Designing an antibody Fv against a DUF190 protein

The target is a DUF190 domain-containing protein from Cyanophyceae, possibly a single domain of it. The binder is an antibody Fv, with VH and VL each numbered sequentially.

Target sequence: MAAWKQLTIYIGKSDRWYGQPLYTALVGLARKRGIVGATVTQAITGFGKQTSCQTCELWELSSDIPIVVTMIDREDALDEILPYIKEMVRDGLVTLQNVEVMHHAPLPSGYRKFN

Starting binder: VH: EVQLQESGPSLVKPSQTLSLTCSVTGDSDQEMDWSWIRKFPGNKLEYMGYITPQGGTVYHPSLKSRISITRDTSKNQHYLQLSSVTTEDTATYYCANDTLDYWGEGTLVTVSA VL: DIVLTQSPATLSVTPGDSVSLSCRASQSALKYLHWYQQKSHESPRLLIKYSSTRESGIPSRFSGSGSGTDFTLSINSVETEDFGMYFCQQDVFFPDTFGGGTKLEIK

Structure prediction before any mutation:
């Protein structure tokens, strides 16, 4: 019985992947690879990879607002895409944690959904 | 083992609707997405779109206004309709499964006045 | 859309030669790059999936390598049945796209 995991990705709103926002690209990858869902959350404020900018003005701290991308799926599904997510998220944080799913809609094998 | 076969008219006039059928036979005890791909003269391949077992569809953005993919699970068939065709839609049309490892034989459709 | 550029467009060889076919992607396809063979009057045949995994029934003389934007299909000791078209295809992001192909022909 495969365990369910939560994959959590911490990146900046200004991060890019080939010209598009990194959070958009991550959702696109998840969709294409059959992950059951992905959620993008925008933080009000935070800090991470740019906490030591010696020439940044105070107001520039808000220009790199933290974005959190959350994916919940079975471990084997997340393990398959995790190496690719790590390639895309070079300067961010990626965590994996156990979750207990209390309710979800049935998941038909092999489906993909774009709308 | 899955086998796919395209069928339909080989000649369509401009502004008409191109309609093709894909018949699926063999061991298909798994639900699959079914895809349509076309190959233009000059060996350019274009992925057109797919349909899910639940009937959801995803289309190439350049075709979204003209394309319709439907299915009839009782007949193990799925269908491609492409409206308002021009001579630029002349191509060999293939159906395939979701991972593109099973392809039909292809059918040449010529759009000519 | 991810543009796949294959080179060379044509490769003329003698049976027994070893060859390499290139596919370059306009943005990273990660390892979601697949190779197909298409002979005259036939449908495409999957050779290599996920950059380097040989499909069942494909001879071991075919191999694939690469990740990201640069991918290679290698044929060790070309046989007469290998002549035809070779395409790369990506499915990392919709829409799936194909390269323009490399024609492998007898010299």
């Amino acid at each position: 019985m495969a365990a369910w995991k939560q994959l959590t990705i911490y990146i900046g709103k200004s991060d890019r992947w080939y010209g598009q926002p990194l959070y958009t690209a991550l959702v696109g990858l998840a969709r294409k690879r059959g992950i059951v869902g992905a959620t993008v959350t925008q933080a009000i404020t935070g800090f991470g990879k740019q906490t030591s900018c010696q020439t940044c003005e105070l107001w520039e701290l808000s220009s790199d607002i933290p974005i959190v991308v959350t994916m919940i799926d079975r471990e084997d599904a997340l393990d398959e895409i995790l190496p690719y997510i790590k390639e895309m998220v070079r300067d961010g944080l990626v965590t994996l944690q156990n979750v207990e799913v209390m309710h979800h809609a049935p998941l038909p094998s092999g489906y993909r959904k774009f709308n | 083992e899955v086998q796919l076969q395209e069928s339909g008219p080989s000649l369509v006039k401009p502004s008409q609707t191109l309609s093709l059928t894909c018949s699926v036979t063999g061991d298909s005890d798994q639900e699959m997405d079914w895809s349509w791909i076309r190959k233009f003269p000059g060996n350019k391949l274009e992925y057109m779109g797919y349909i899910t077992p639940q009937g959801g569809t995803v289309y190439h953005p350049s075709l979204k206004s003209r394309i319709s993919i439907t299915r009839d699970t009782s007949k193990n068939q799925h269908y491609l309709q492409l409206s308002s065709v021009t001579t630029e839609d002349t191509a060999t049309y293939y159906c395939a499964n979701d991972t593109l490892d099973y392809w039909g034989e292809g059918t040449l459709v010529t759009v000519s006045a | 859309d991810i543009v796949l550029t294959q080179s060379p467009a044509t490769l003329s060889v003698t049976p027994g030669d070893s060859v390499s076919l290139s596919c370059r992607a306009s943005q990273s396809a990660l390892k979601y790059l697949h190779w197909y063979q298409q002979k005259s009057h036939e449908s495409p045949r999957l050779l290599i999936k996920y950059s380097s995994t040989r499909e069942s029934g494909i001879p071991s003389r075919f191999s694939g390598s690469g990740s990201g934007t640069d991918f290679t299909l290698s044929i060790n000791s070309v046989e007469t049945e290998d002549f035809g078209m070779y395409f790369c295809q990506q499915d990392v992001f919709f829409p799936d796209t194909f390269g323009g192909g490399t024609k492998l022909e007898i010299k």

The starting site combines a target loop, carrying W17 and Y18, with a helical surface that includes A25, G28, L29, K32, R33, Y84 and E87. All structures and binding effects here are predictions from computer-modelled interfaces, not measurements. Each design is made from and compared with the reference, the best design so far, which is initially the starting binder.

Problem: How would binding shift if VL took on K to G at position 31 and D to H at position 96?

Solution: It would likely weaken greatly. In the reference, VL K31 rests against target Y84 and VL D96 forms a salt bridge with target K32. The design cannot be placed reliably on the target, and losing either contact could be responsible.

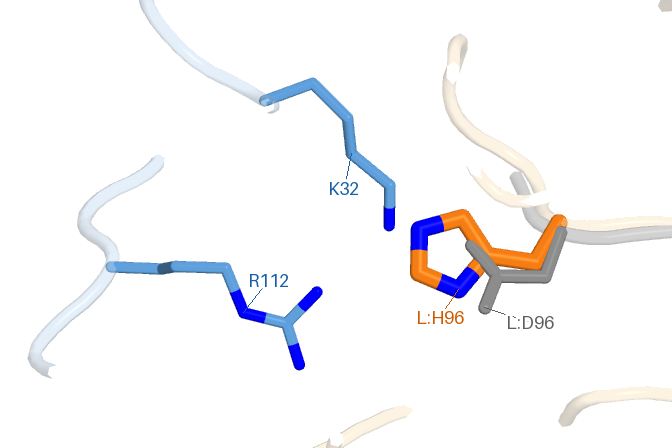
VL D to H at position 96, overlaid on the reference pose, with the old side chain gray, the new one orange, and target K32 and R112 blue. In every panel, a dashed line is a polar contact in that particular model; the description keeps to bonds found in a majority of the models.

Problem: Is VL Q to N at position 27 with D to G at position 91 beneficial, detrimental or neutral?

Solution: Strongly detrimental, by prediction, with no dependable binding geometry. VL Q27 normally touches target Y18, while VL D91 holds target R33 through a salt bridge and a backbone hydrogen bond. Asparagine shortens the reach and glycine removes the charge, so both may contribute.

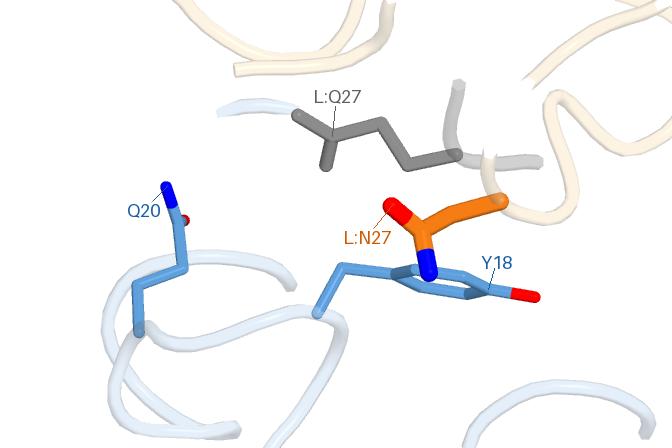
VL Q to N at position 27, near target Y18 and Q20.

Problem: Is VL L to A at position 30 with F to M at position 93 worth pursuing?

Solution: No, it is predicted to bind far worse, and its placement is uncertain. In the reference, VL L30 lies against target Y84 and E87, and VL F93 covers target A25, G28 and L29. A small alanine and a flexible methionine may fill these surfaces poorly.

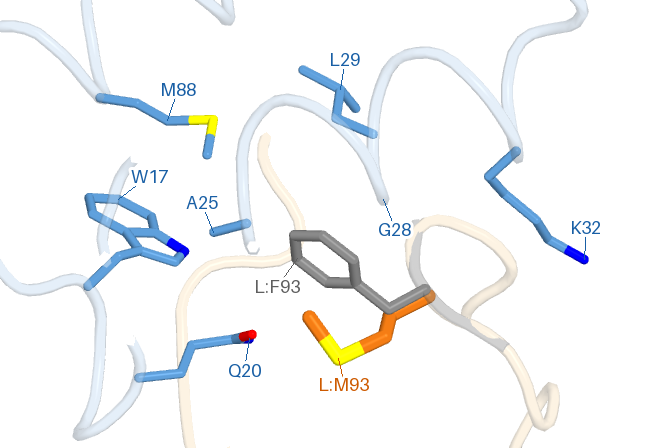
VL F to M at position 93, overlaid near target A25, G28 and L29.

Problem: How would binding shift with VH Y to F at position 50 and VL V to R at position 92?

Solution: It would probably weaken sharply. VH Y50 has no consistent target contact, and VL V92 only grazes target L29 and K32. No reliable complex emerges, perhaps because a long, positive arginine fits badly beside target K32, though the substitutions are not separated.

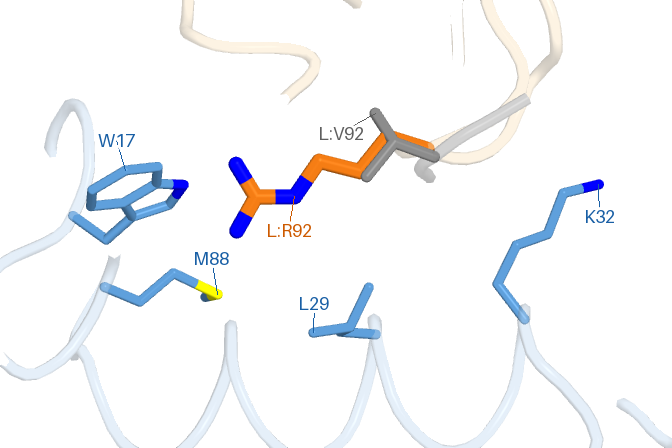
VL V to R at position 92, overlaid near target L29 and K32.

Problem: Which label fits VH T to N at position 57 with VL L to S at position 30: beneficial, detrimental or neutral?

Solution: Detrimental, with a large predicted loss and no settled orientation. VH T57 makes no steady contact, so suspicion falls on replacing VL L30, which lies against target Y84 and E87, with a small polar residue.

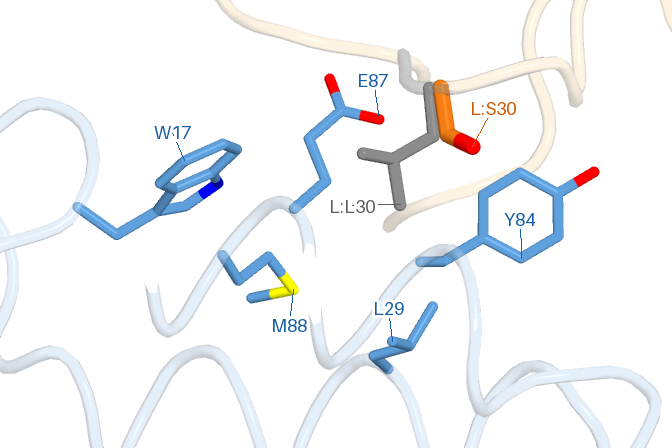
VL L to S at position 30, overlaid near target Y84 and E87.

Problem: Is VH M to R at position 32 with VL F to D at position 94 worth pursuing?

Solution: Yes, it is predicted to bind better, and it becomes the reference. Where VL F94 only brushes target K32, aspartate sits against it and forms a salt bridge. VH R32 lightly touches target G110, whereas methionine has no steady partner. VH E31 also gains target P108, and VL F93 gains target W17. The charge pair is a plausible cause, but neither substitution is tested alone.

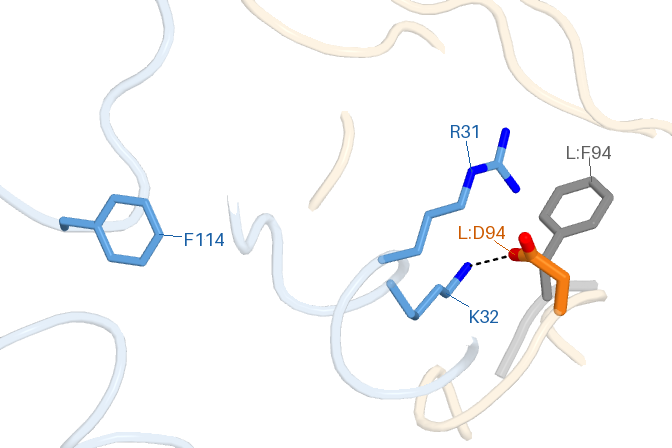
VL F to D at position 94, near target R31, K32 and F114.

Problem: How would binding shift with VH E to S at position 31 and VL F to L at position 93?

Solution: It would likely fall steeply, leaving no trustworthy pose. In the reference, VH E31 lies along target P108, S109 and G110, and VL F93 spans target W17, A25, G28 and L29. Both replacements are smaller and may give up that coverage.

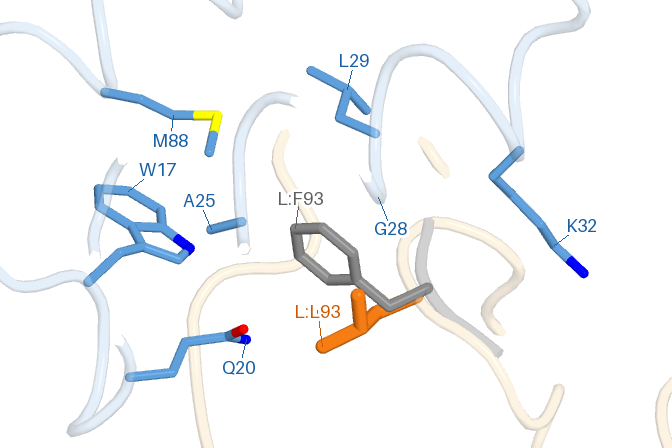
VL F to L at position 93, overlaid near target W17, A25 and L29.

Problem: Is VH Y to S at position 50 beneficial, detrimental or neutral?

Solution: About neutral, by prediction, so the reference stays. Tyrosine only skims target K32, and serine has no steady contact. VH Q54 picks up target P108 as VH E31 loses target P108 and S109. This tolerance suggests that VL R92 is the costlier half of the earlier pairing with VH F50.

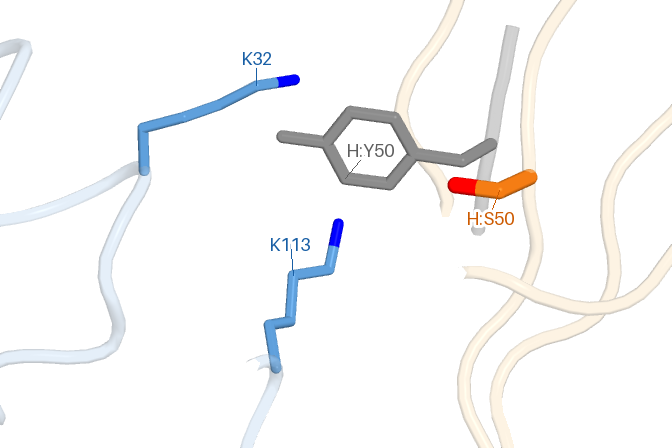
VH Y to S at position 50, near target K32 and K113.

Problem: Is VH E to R at position 31 with VL F to G at position 93 worth pursuing?

Solution: No, it is expected to bind far worse and cannot be positioned confidently. Arginine reverses the charge beside target P108 to G110, while glycine removes the ring covering target W17, A25, G28 and L29. Either could explain the loss.

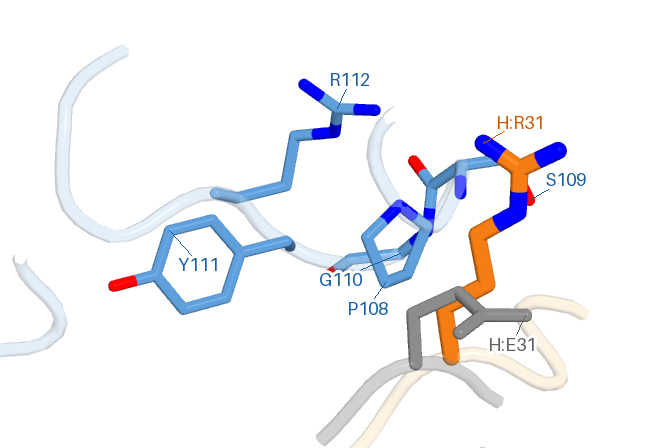
VH E to R at position 31, overlaid near target P108, S109 and G110.

Problem: How would binding shift if VL took on Q to R at position 27 and D to S at position 94?

Solution: It would probably weaken greatly, with no clear binding arrangement. Serine cannot keep the salt bridge from VL D94 to target K32, and arginine may disturb the contact VL Q27 makes with target Y18.

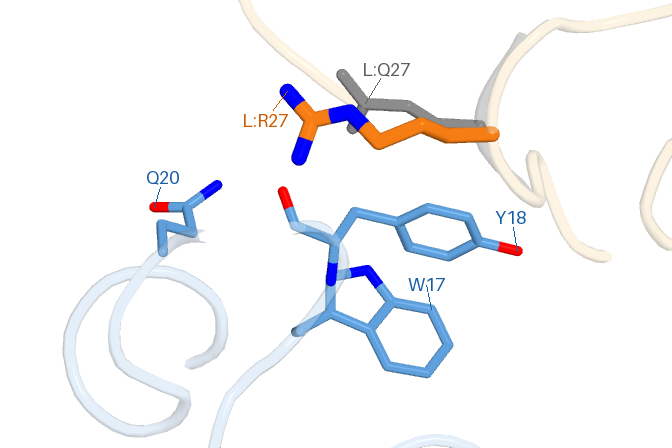
VL Q to R at position 27, overlaid near target W17, Y18 and Q20.

Problem: Which label fits VL D to N at position 91 with F to S at position 93: beneficial, detrimental or neutral?

Solution: Severely detrimental in the prediction, which leaves the complex unresolved. Asparagine lacks the charge that pairs with target R33, and serine offers little to the largely nonpolar patch around target W17 and L29.

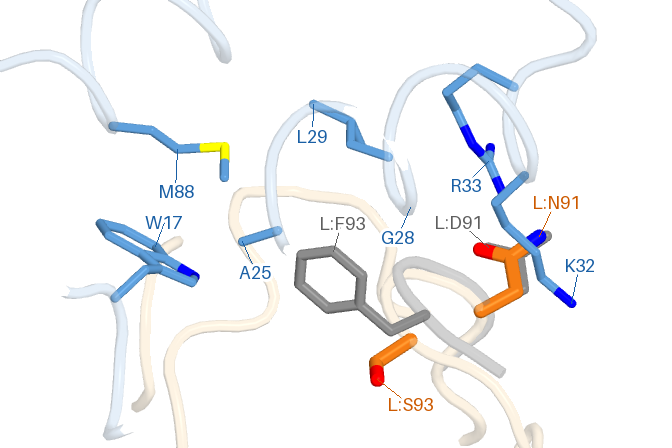
VL F to S at position 93 and D to N at position 91, overlaid near target W17, L29 and R33.

Problem: Is VL S to T at position 28 with D to N at position 91 worth pursuing?

Solution: No, it is predicted to bind worse. VL T28 gives up serine's contacts with target W17 and Y18, including a backbone hydrogen bond, and merely grazes target E87. VL N91 keeps the backbone hydrogen bond to target R33 but loses the salt bridge. Elsewhere, VH T99 gains target F114, and VL F93 trades target G28 for M88. Since VL N91 allows a defined pose here, VL S93 probably contributes to the previous design's larger loss.

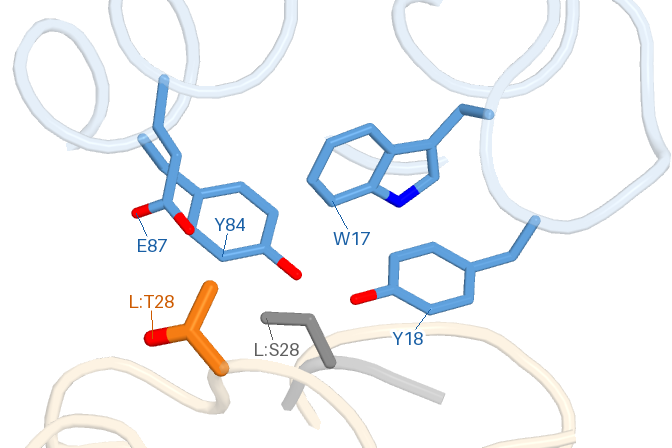
VL S to T at position 28, near target W17, Y18 and E87.

Problem: How would binding shift with VL L to R at position 30?

Solution: It would likely weaken drastically. Leucine lies against target Y84 and E87, whereas the arginine design has no reliable placement. Despite the nearby glutamate, this spot seems to need nonpolar packing more than an opposite charge.

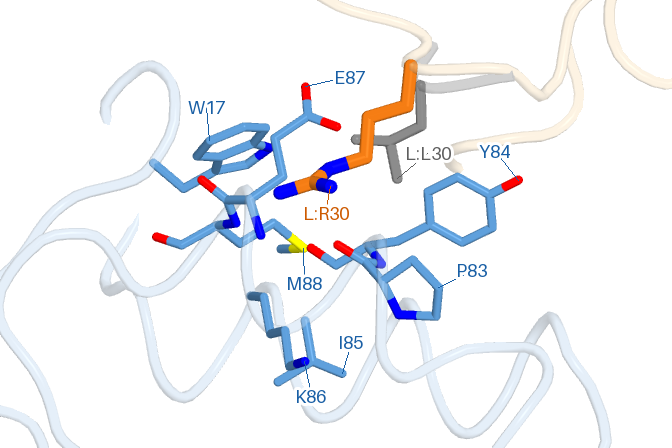
VL L to R at position 30, overlaid near target Y84, E87 and M88.

Problem: Is VL V to D at position 92 beneficial, detrimental or neutral?

Solution: Detrimental, with a large computed loss and no convincing pose. Valine touches target L29, K32 and R33 only lightly, so contacts alone do not explain the size. Aspartate may be costly to bury near target L29, or may repel neighbouring VL aspartates.

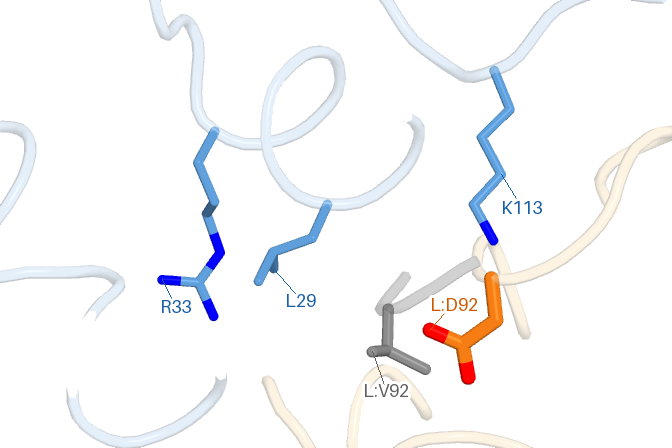
VL V to D at position 92, near target L29, R33 and K113.

Problem: Is VL Y to F at position 32 worth pursuing?

Solution: Yes, it is expected to bind better, and it becomes the reference. The ring stays against target R33 and Y84 and now also meets target F114. Only a hydroxyl is removed, which suggests that these surroundings suit a less polar ring.

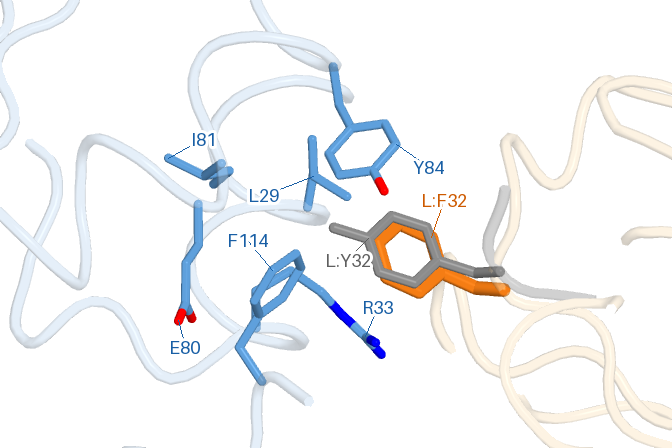
VL Y to F at position 32, near target R33, Y84 and F114.

Problem: How would binding shift if VL took on L to F at position 30 and Y to D at position 50?

Solution: It would probably strengthen, and both substitutions enter the reference. VL F30 keeps target Y84, E87 and M88 and exchanges target L29 for W17, plausibly a good setting for an aromatic ring. VL D50 drops tyrosine's faint contacts with target R33 and K113 to N115. Also lost are the hydrogen bond from VH Y50 to target R31 and the contacts of VL S28 with target W17 and VL F32 with target F114. Neither substitution can take sole credit.

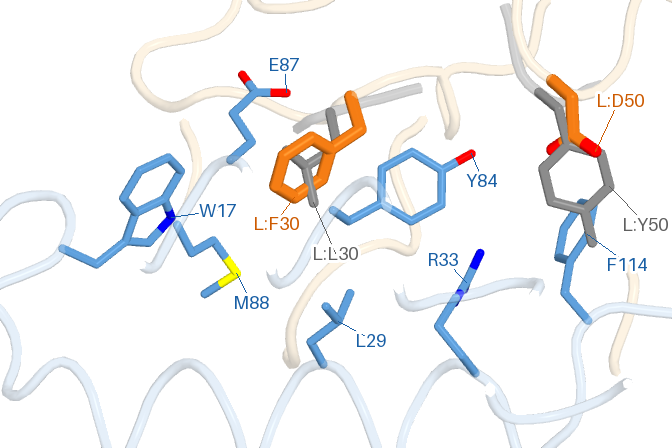
VL L to F at position 30 and Y to D at position 50, near target W17, R33, Y84 and F114.

Problem: Is VL F to D at position 30 beneficial, detrimental or neutral?

Solution: Heavily detrimental, by prediction, with the binder's position left uncertain. A short, charged group replaces the ring lying among target W17, Y84, E87 and M88. Together with the alanine, serine and arginine designs, this points to a need for hydrophobic bulk.

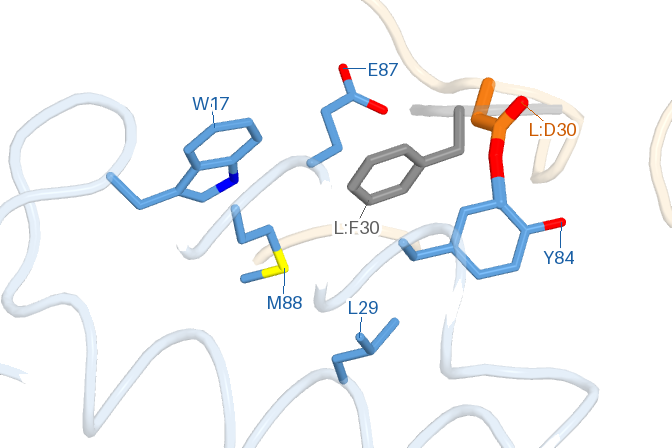
VL F to D at position 30, near target W17, Y84, E87 and M88.

Problem: Is VH P to V at position 53 with VL V to L at position 92 worth pursuing?

Solution: No, it is predicted to bind worse. VH P53 rests on target S109, whereas valine only brushes target P108. VL L92 keeps the same light contacts with target L29, K32 and R33. Losing proline's contact or rigidity may matter, but a cost from the larger leucine cannot be excluded.

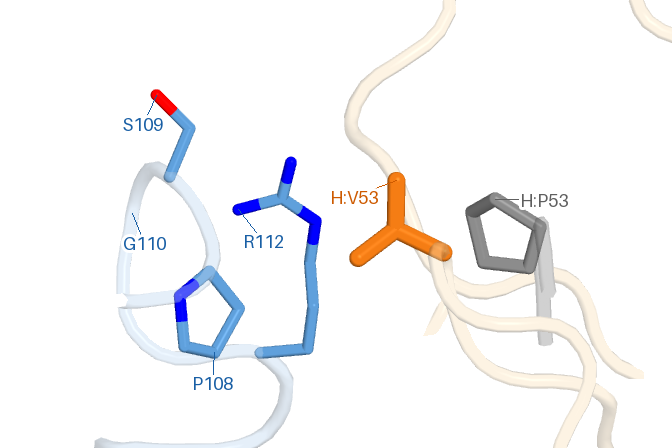
VH P to V at position 53, near target P108, S109 and G110.

The best design overall: VH: EVQLQESGPSLVKPSQTLSLTCSVTGDSDQERDWSWIRKFPGNKLEYMGYITPQGGTVYHPSLKSRISITRDTSKNQHYLQLSSVTTEDTATYYCANDTLDYWGEGTLVTVSA VL: DIVLTQSPATLSVTPGDSVSLSCRASQSAFKFLHWYQQKSHESPRLLIKDSSTRESGIPSRFSGSGSGTDFTLSINSVETEDFGMYFCQQDVFDPDTFGGGTKLEIK

It carries VH M to R at position 32 and, in VL, L to F at position 30, Y to F at position 32, Y to D at position 50 and F to D at position 94. It is predicted to bind far better than the start, with moderate confidence in the modelled interface.

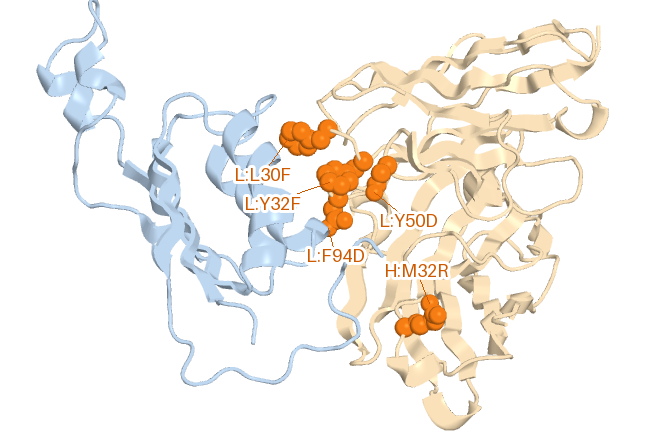
The final complex, with the target pale blue, the binder pale orange and side chains that differ from the start as orange spheres.

The predictions favor an interface carried mainly by VL rings and acids. Phenylalanine suits VL 30 against target W17, Y84 and M88, VL 32 against target R33 and Y84, and VL 93 over target W17, A25, G28 and L29. Aspartate at VL 91 pairs with target R33, at VL 94 with target K32, and at VL 96 with target K32 and R112. The evidence for VL 93 and these acids comes from paired substitutions. Supporting contacts run from VL Q27 and S28 to target Y18, and from VH E31, Y47, Y50, T52 and P53 to the target loop around S109 to R112, although VH 50 tolerates serine in an earlier reference.

The predictions argue against small or charged residues at VL 30, removing the ring at VL 93, and neutralizing the bridging aspartates. Negative charge appears useful where it can reach a basic partner, but it does not suit every nearby position: VL 92 fares best as valine.